The target is a winged helix-turn-helix transcriptional regulator from Belliella kenyensis, possibly a single domain of it. Its site spans helices, a strand and loops near both ends of the chain.

Target sequence: MKSNHGHFKIQSNWISYNDTQKKILQHLFYHNQATISELVEVTGINDKTVRLYLNQFIDNEKVIDRLSDKQRDKNAKYAFKKL

The starting design was a 94-residue minibinder: EEEEEEEEEEEFLEEFPDLPPEFRRRVRQLLRRIRRIIREFRRLPNPPSEEELRAIYNRQLIIIALYATSEAGLDRAEERVDELERELERRRRQ

All structures, and all judgments of whether an edit strengthened, weakened or preserved binding, were computed rather than measured.

The first step was Y67L, in the binder's third helix. The starting design had no reliable placement on the target, so Tyr67 had no assignable partners. The model suggested that the edit enhanced recognition, and the result became the working design. Leu67 rested against target Phe29 and Tyr30, where a smaller hydrophobic side chain probably fitted more easily.

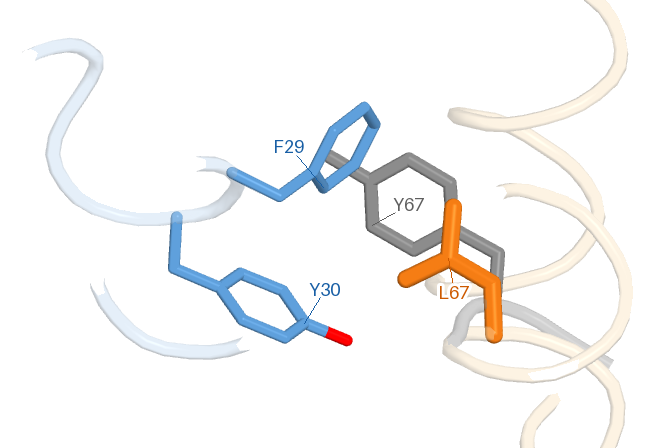
Y67L beside target Phe29 and Tyr30, with the old side chain gray, the new one orange and target residues blue. Here and below, any dashes link polar atoms that lie close in one sampled model; some don't hold up in repeat predictions, and the text doesn't count them.

E51D shortened a third-helix glutamate that had no lasting target contact. The predicted outcome was unchanged affinity, and the edit was set aside. Asp51 also found no partner, and contacts lost elsewhere with target His7 and Tyr17 apparently mattered little.

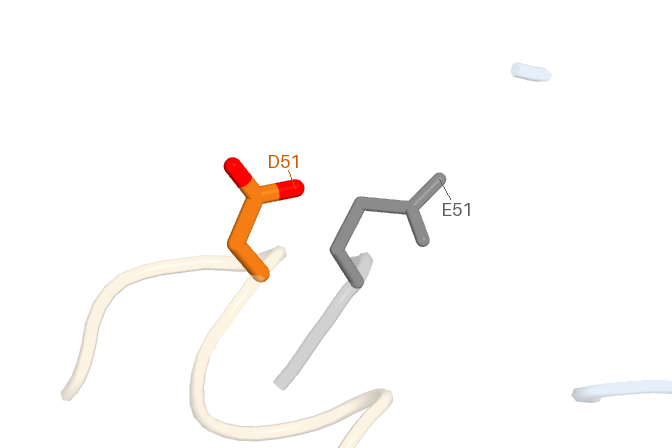
E51D, with no target residue near enough to draw.

E8P replaced a first-helix glutamate that grazed target Phe8 and Ile10. Against the working design, computed affinity stayed at baseline, and the edit was dropped. Proline made no persistent contact, suggesting that those light touches contributed little.

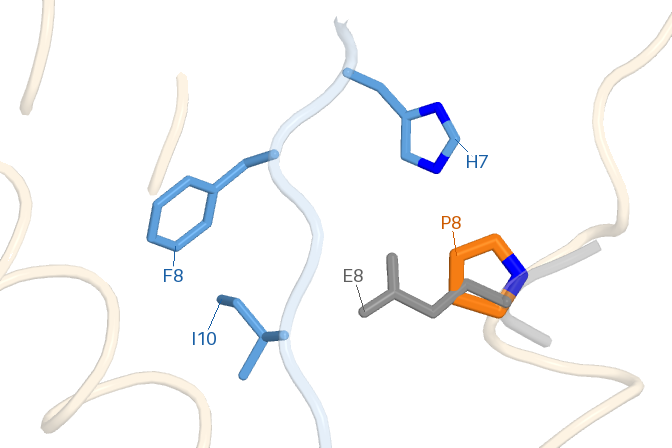
E8P near target His7, Phe8 and Ile10.

E15Q and R59I came together. In the first helix, Glu15 lay against target Ile15; in the third, Arg59 touched target Lys62, Val63 and Lys81 and hydrogen-bonded to the backbone of Lys62 and Leu83. The prediction amounted to an improvement, and both were kept. Gln15 retained its partner, while Ile59 settled against target Val63, Phe80 and Lys81, and binder Phe41 and Pro48 reached target Leu83. Hydrophobic packing may have outweighed the lost hydrogen bonds, though neither edit was tested alone.

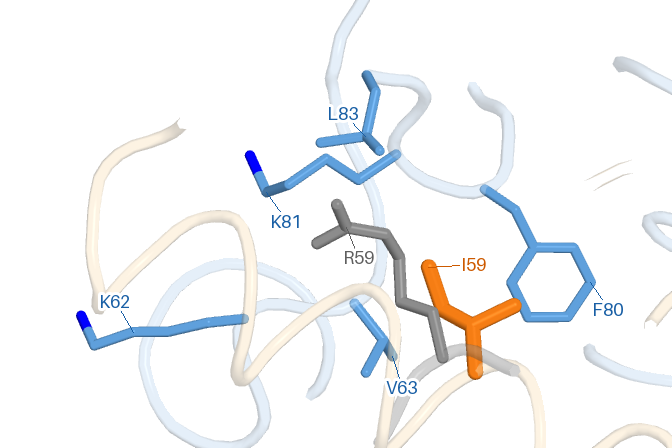
R59I among target Lys62, Val63, Phe80, Lys81 and Leu83.

E51D was tried again, now that Glu51 formed a salt bridge with target Lys62. On this prediction, binding would be no different, so glutamate stayed. The shorter aspartate lost the bridge, which was therefore probably worth little.

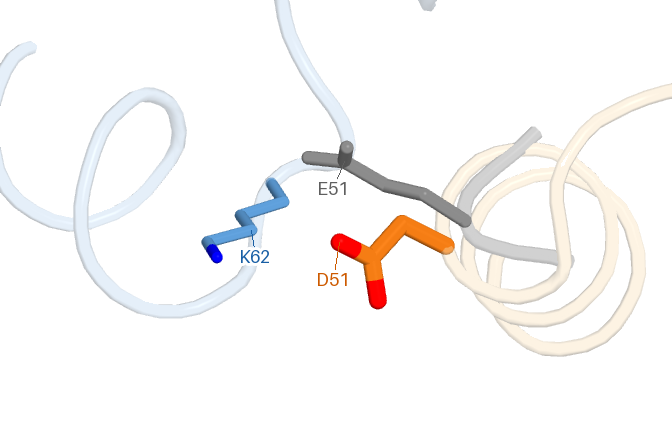
E51D beside target Lys62.

The next step paired E51D, at that same salt bridge, with R76N, where the fourth-helix arginine lay across target Phe29 and Tyr30. The model suggested no effect on recognition, and neither was adopted. Asp51 held the bridge this time, while Asn76 only brushed Phe29, so the arginine's packing seemed dispensable.

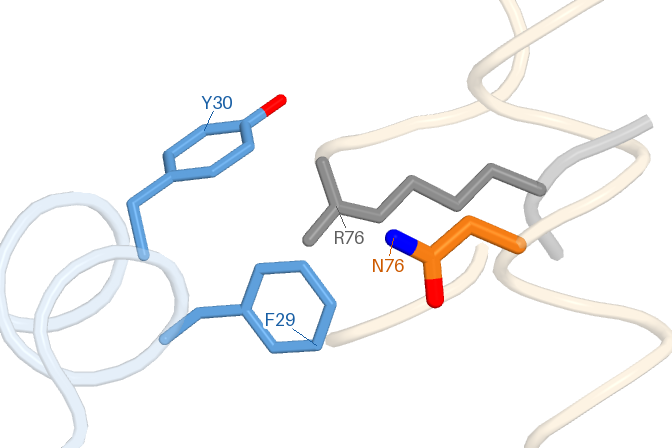
R76N beside target Phe29 and Tyr30.

F12L, A55T and Y57N altered first- and third-helix residues that touched target Ile10, Lys81 and Phe8, respectively. No change in affinity was predicted, and the working design stood. Thr55 and Asn57 kept their partners, while Leu12 only skimmed target Phe8. The binder shifted, gaining contacts at target Trp14 and Lys22 and losing others at His7 and Ile10, perhaps an even trade.

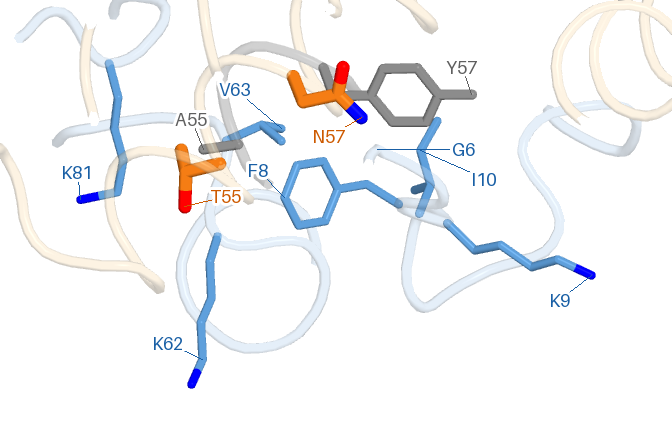
A55T and Y57N with target residues including Phe8, Lys62 and Lys81.

E9D and R91N followed. Glu9, in the first helix, grazed target Ile10, and Arg91, in the fourth, hydrogen-bonded to the backbone of target Leu83. Relative to the working design, predicted affinity fell sharply, and both were discarded. Asp9 still grazed Ile10, but Asn91 lost its partner and binder Leu53 left target Phe8. Those losses, or the weaker helix preference of both new residues, could have been responsible.

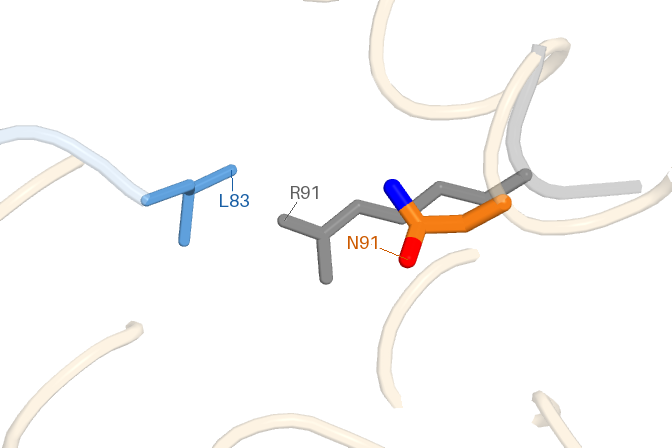
R91N near target Leu83.

R42F replaced a second-helix arginine that lay against target Gly6 and Phe8 and hydrogen-bonded to the Gly6 backbone. The computed result was an improvement, and it was carried forward. Phe42 covered the same residues without the bond, while binder Arg39 and Glu50 gained contacts with that loop. An aromatic ring plausibly suited the exposed glycine backbone and neighboring phenylalanine. Binder Arg91 also lost its hydrogen bond, suggesting that it was not essential.

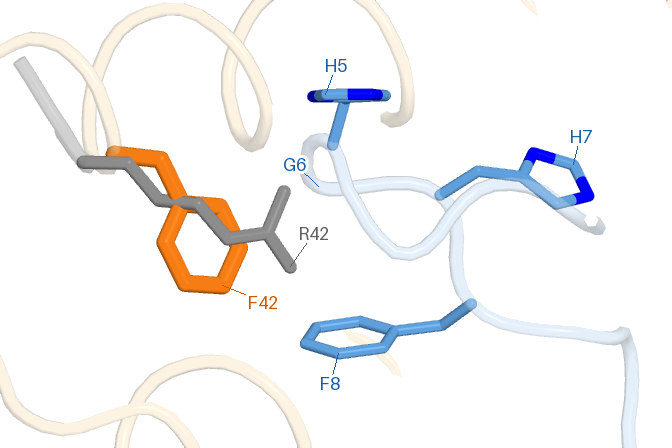
R42F beside target His5, Gly6, His7 and Phe8.

P48H changed a loop proline resting on target Leu83. On this prediction, binding would be weaker, so proline stayed. His48 still touched Leu83, leaving the loss unexplained by contacts; proline's rigidity may have helped shape the loop.

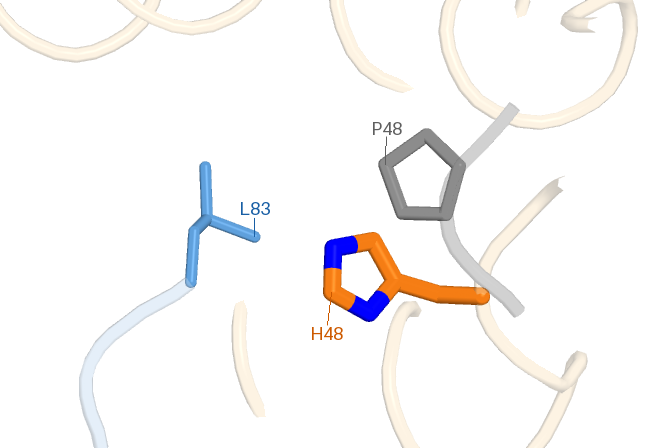
P48H beside target Leu83.

L61K replaced a third-helix leucine that sat against target Ile10. The model suggested severely hindered recognition, and the edit was rejected. The binder could no longer be placed reliably, probably because burying a charge against a hydrophobic surface is costly.

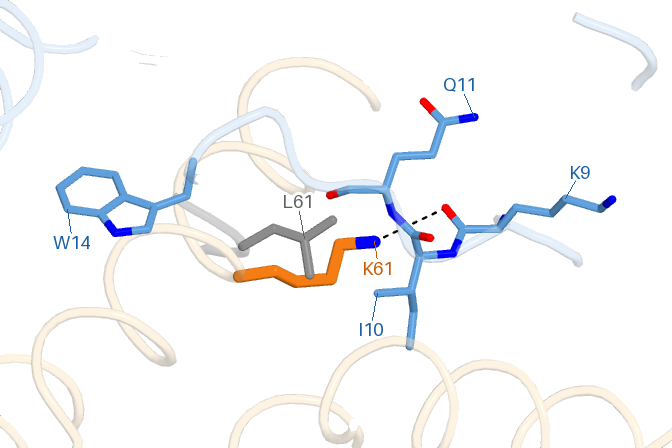
L61K near target Lys9, Ile10, Gln11 and Trp14.

F41H exchanged a second-helix ring that pressed against target Leu83. The predicted outcome was a large loss of affinity, and phenylalanine was retained. His41 scarcely reached Leu83, its smaller, more polar ring presumably a poor match for leucine.

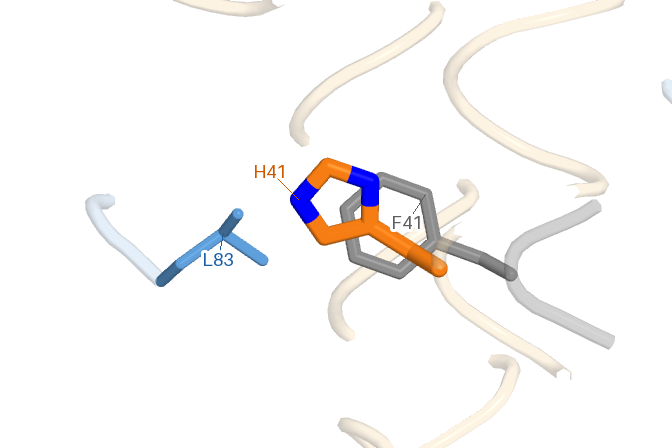
F41H beside target Leu83.

E51D, A55S and Y57F were combined in the third helix. Glu51 by then had no stable partner, Ala55 touched target Lys81, and Tyr57 lay on target Phe8 and Lys9, hydrogen-bonding to the Phe8 backbone. Modelled affinity rose above that of the working design, and all three were kept. Asp51 remained free, Ser55 hydrogen-bonded to the backbone of target Lys62, and Phe57 extended its packing to target Ile10. Binder Arg35 took over bonding to the Phe8 backbone. The serine and phenylalanine seemed the likelier contributors, but neither was isolated.

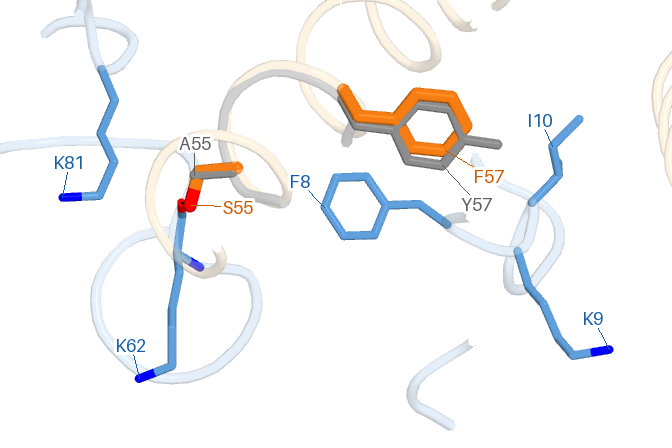
Y57F and A55S with target Phe8, Lys9, Ile10, Lys62 and Lys81.

E50D shortened a third-helix glutamate that touched target Phe8 and formed a salt bridge with target Lys2. The change was computed to be neutral and was not taken up. Asp50 only brushed target His5 and Phe8; the lost bridge may have been weak, as those exposed to water often are.

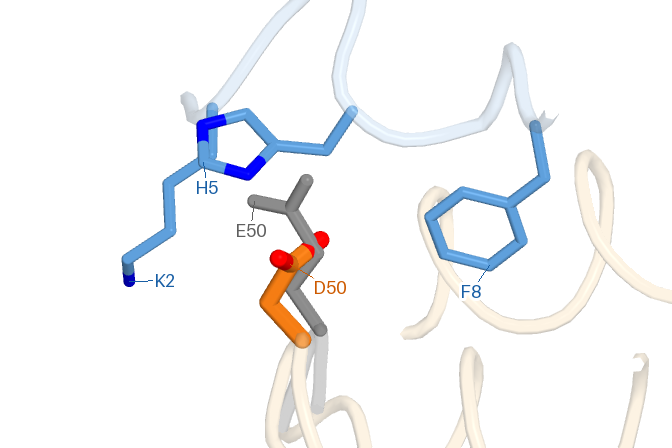
E50D near target Lys2, His5 and Phe8.

F42N and L66F came next. Phe42 covered target Gly6 and Phe8, and third-helix Leu66 met target Gln26. On this prediction, binding would be much weaker, and both were dropped. Asn42 kept only a faint touch on Gly6, while Phe66 added target Trp14 to its contacts. Losing the packing that both arginine and phenylalanine had supplied at position 42 was a plausible cause, though crowding by Phe66 could not be excluded.

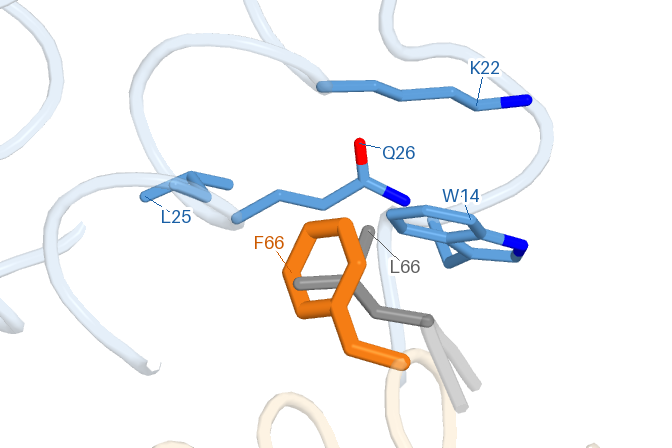
L66F among target Trp14, Lys22, Leu25 and Gln26.

I38V trimmed a second-helix isoleucine lying against target Phe8. The model suggested that recognition was unaffected, and isoleucine stayed. Valine still reached Phe8, apparently preserving the useful part of the contact.

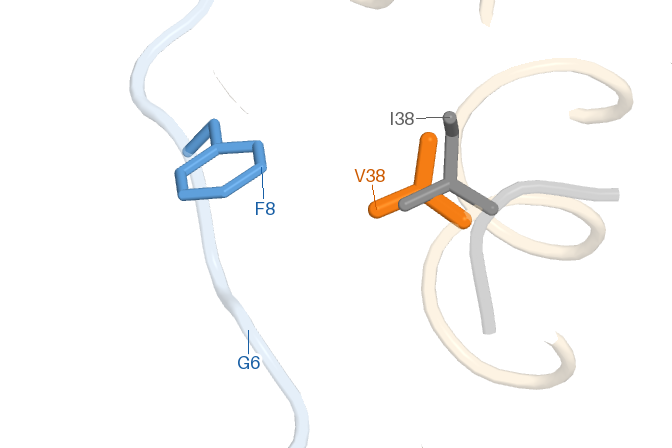
I38V near target Gly6 and Phe8.

R35S and I62L were tried together. Second-helix Arg35 hydrogen-bonded to the backbone of target Phe8, and third-helix Ile62 nestled among target Trp14, Val63 and Phe80. A large loss of affinity was predicted, and neither was kept. Ser35 made no lasting contact, Leu62 retained only Trp14, and binder Phe42 left target Gly6. Serine's short reach, leucine's different branching, or both could have explained the drop.

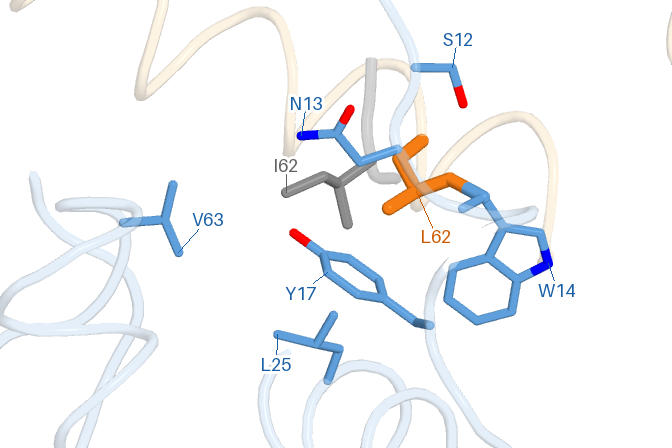
I62L with target residues including Trp14, Tyr17, Leu25 and Val63.

E8Q and L61I changed Glu8, by now resting on target Lys9 and Ile10, and Leu61, which also touched Ile10. Predicted affinity held at the level of the working design, which was left as it was. Both kept their partners, and Gln8 added a hydrogen bond to the Ile10 backbone without evident benefit. Unlike lysine, isoleucine probably preserved the hydrophobic character needed at position 61.

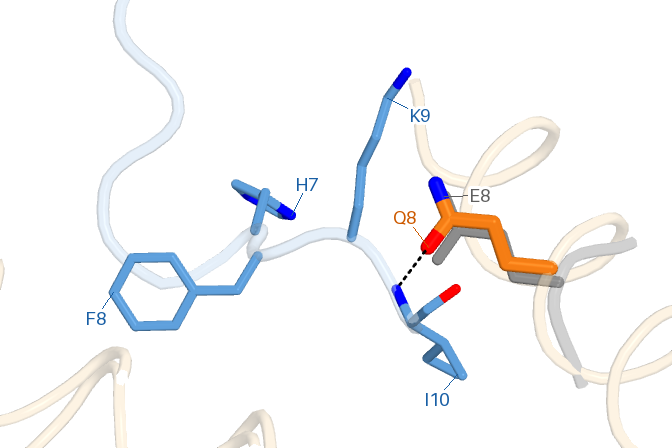
E8Q beside target His7, Phe8, Lys9 and Ile10.

The best design overall carried E15Q, R42F, E51D, A55S, Y57F, R59I and Y67L. It was predicted to bind far better than the start, with a confidently modelled interface.

Final sequence: EEEEEEEEEEEFLEQFPDLPPEFRRRVRQLLRRIRRIIREFFRLPNPPSEDELRSIFNIQLIIIALLATSEAGLDRAEERVDELERELERRRRQ

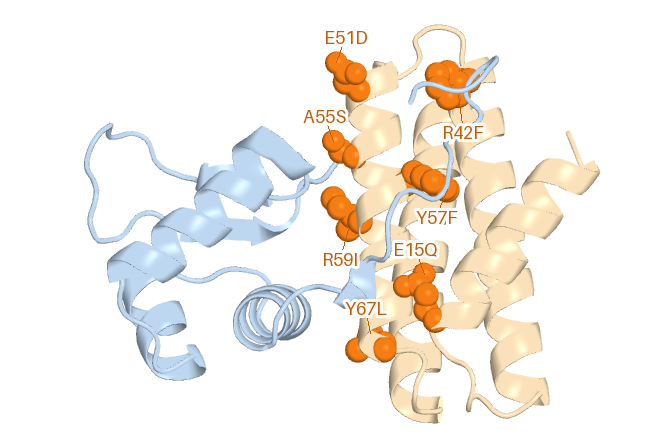
The final complex, with the target pale blue, the binder pale orange and side chains that differ from the start as orange spheres.

The predictions favored a largely hydrophobic interface built on the binder's second and third helices. Against the target loop from Gly6 to Ile10, they favored phenylalanine at binder position 42, leucine or isoleucine at 61, and isoleucine or valine at 38. Target Leu83 was best served by binder Phe41 and Pro48, and target Phe29 by binder Leu67. With support only from combined edits, they also favored binder Phe57 on the Phe8 loop, isoleucines at 59 and 62 against target Val63 and Phe80, and hydrogen bonds from binder Arg35 and Ser55 to the target backbone.

Salt bridges from binder positions 50 and 51 appeared optional. The predictions argued against lysine at 61 and histidine at 41 or 48 and, less certainly, against short polar side chains at 35, 42 and 91.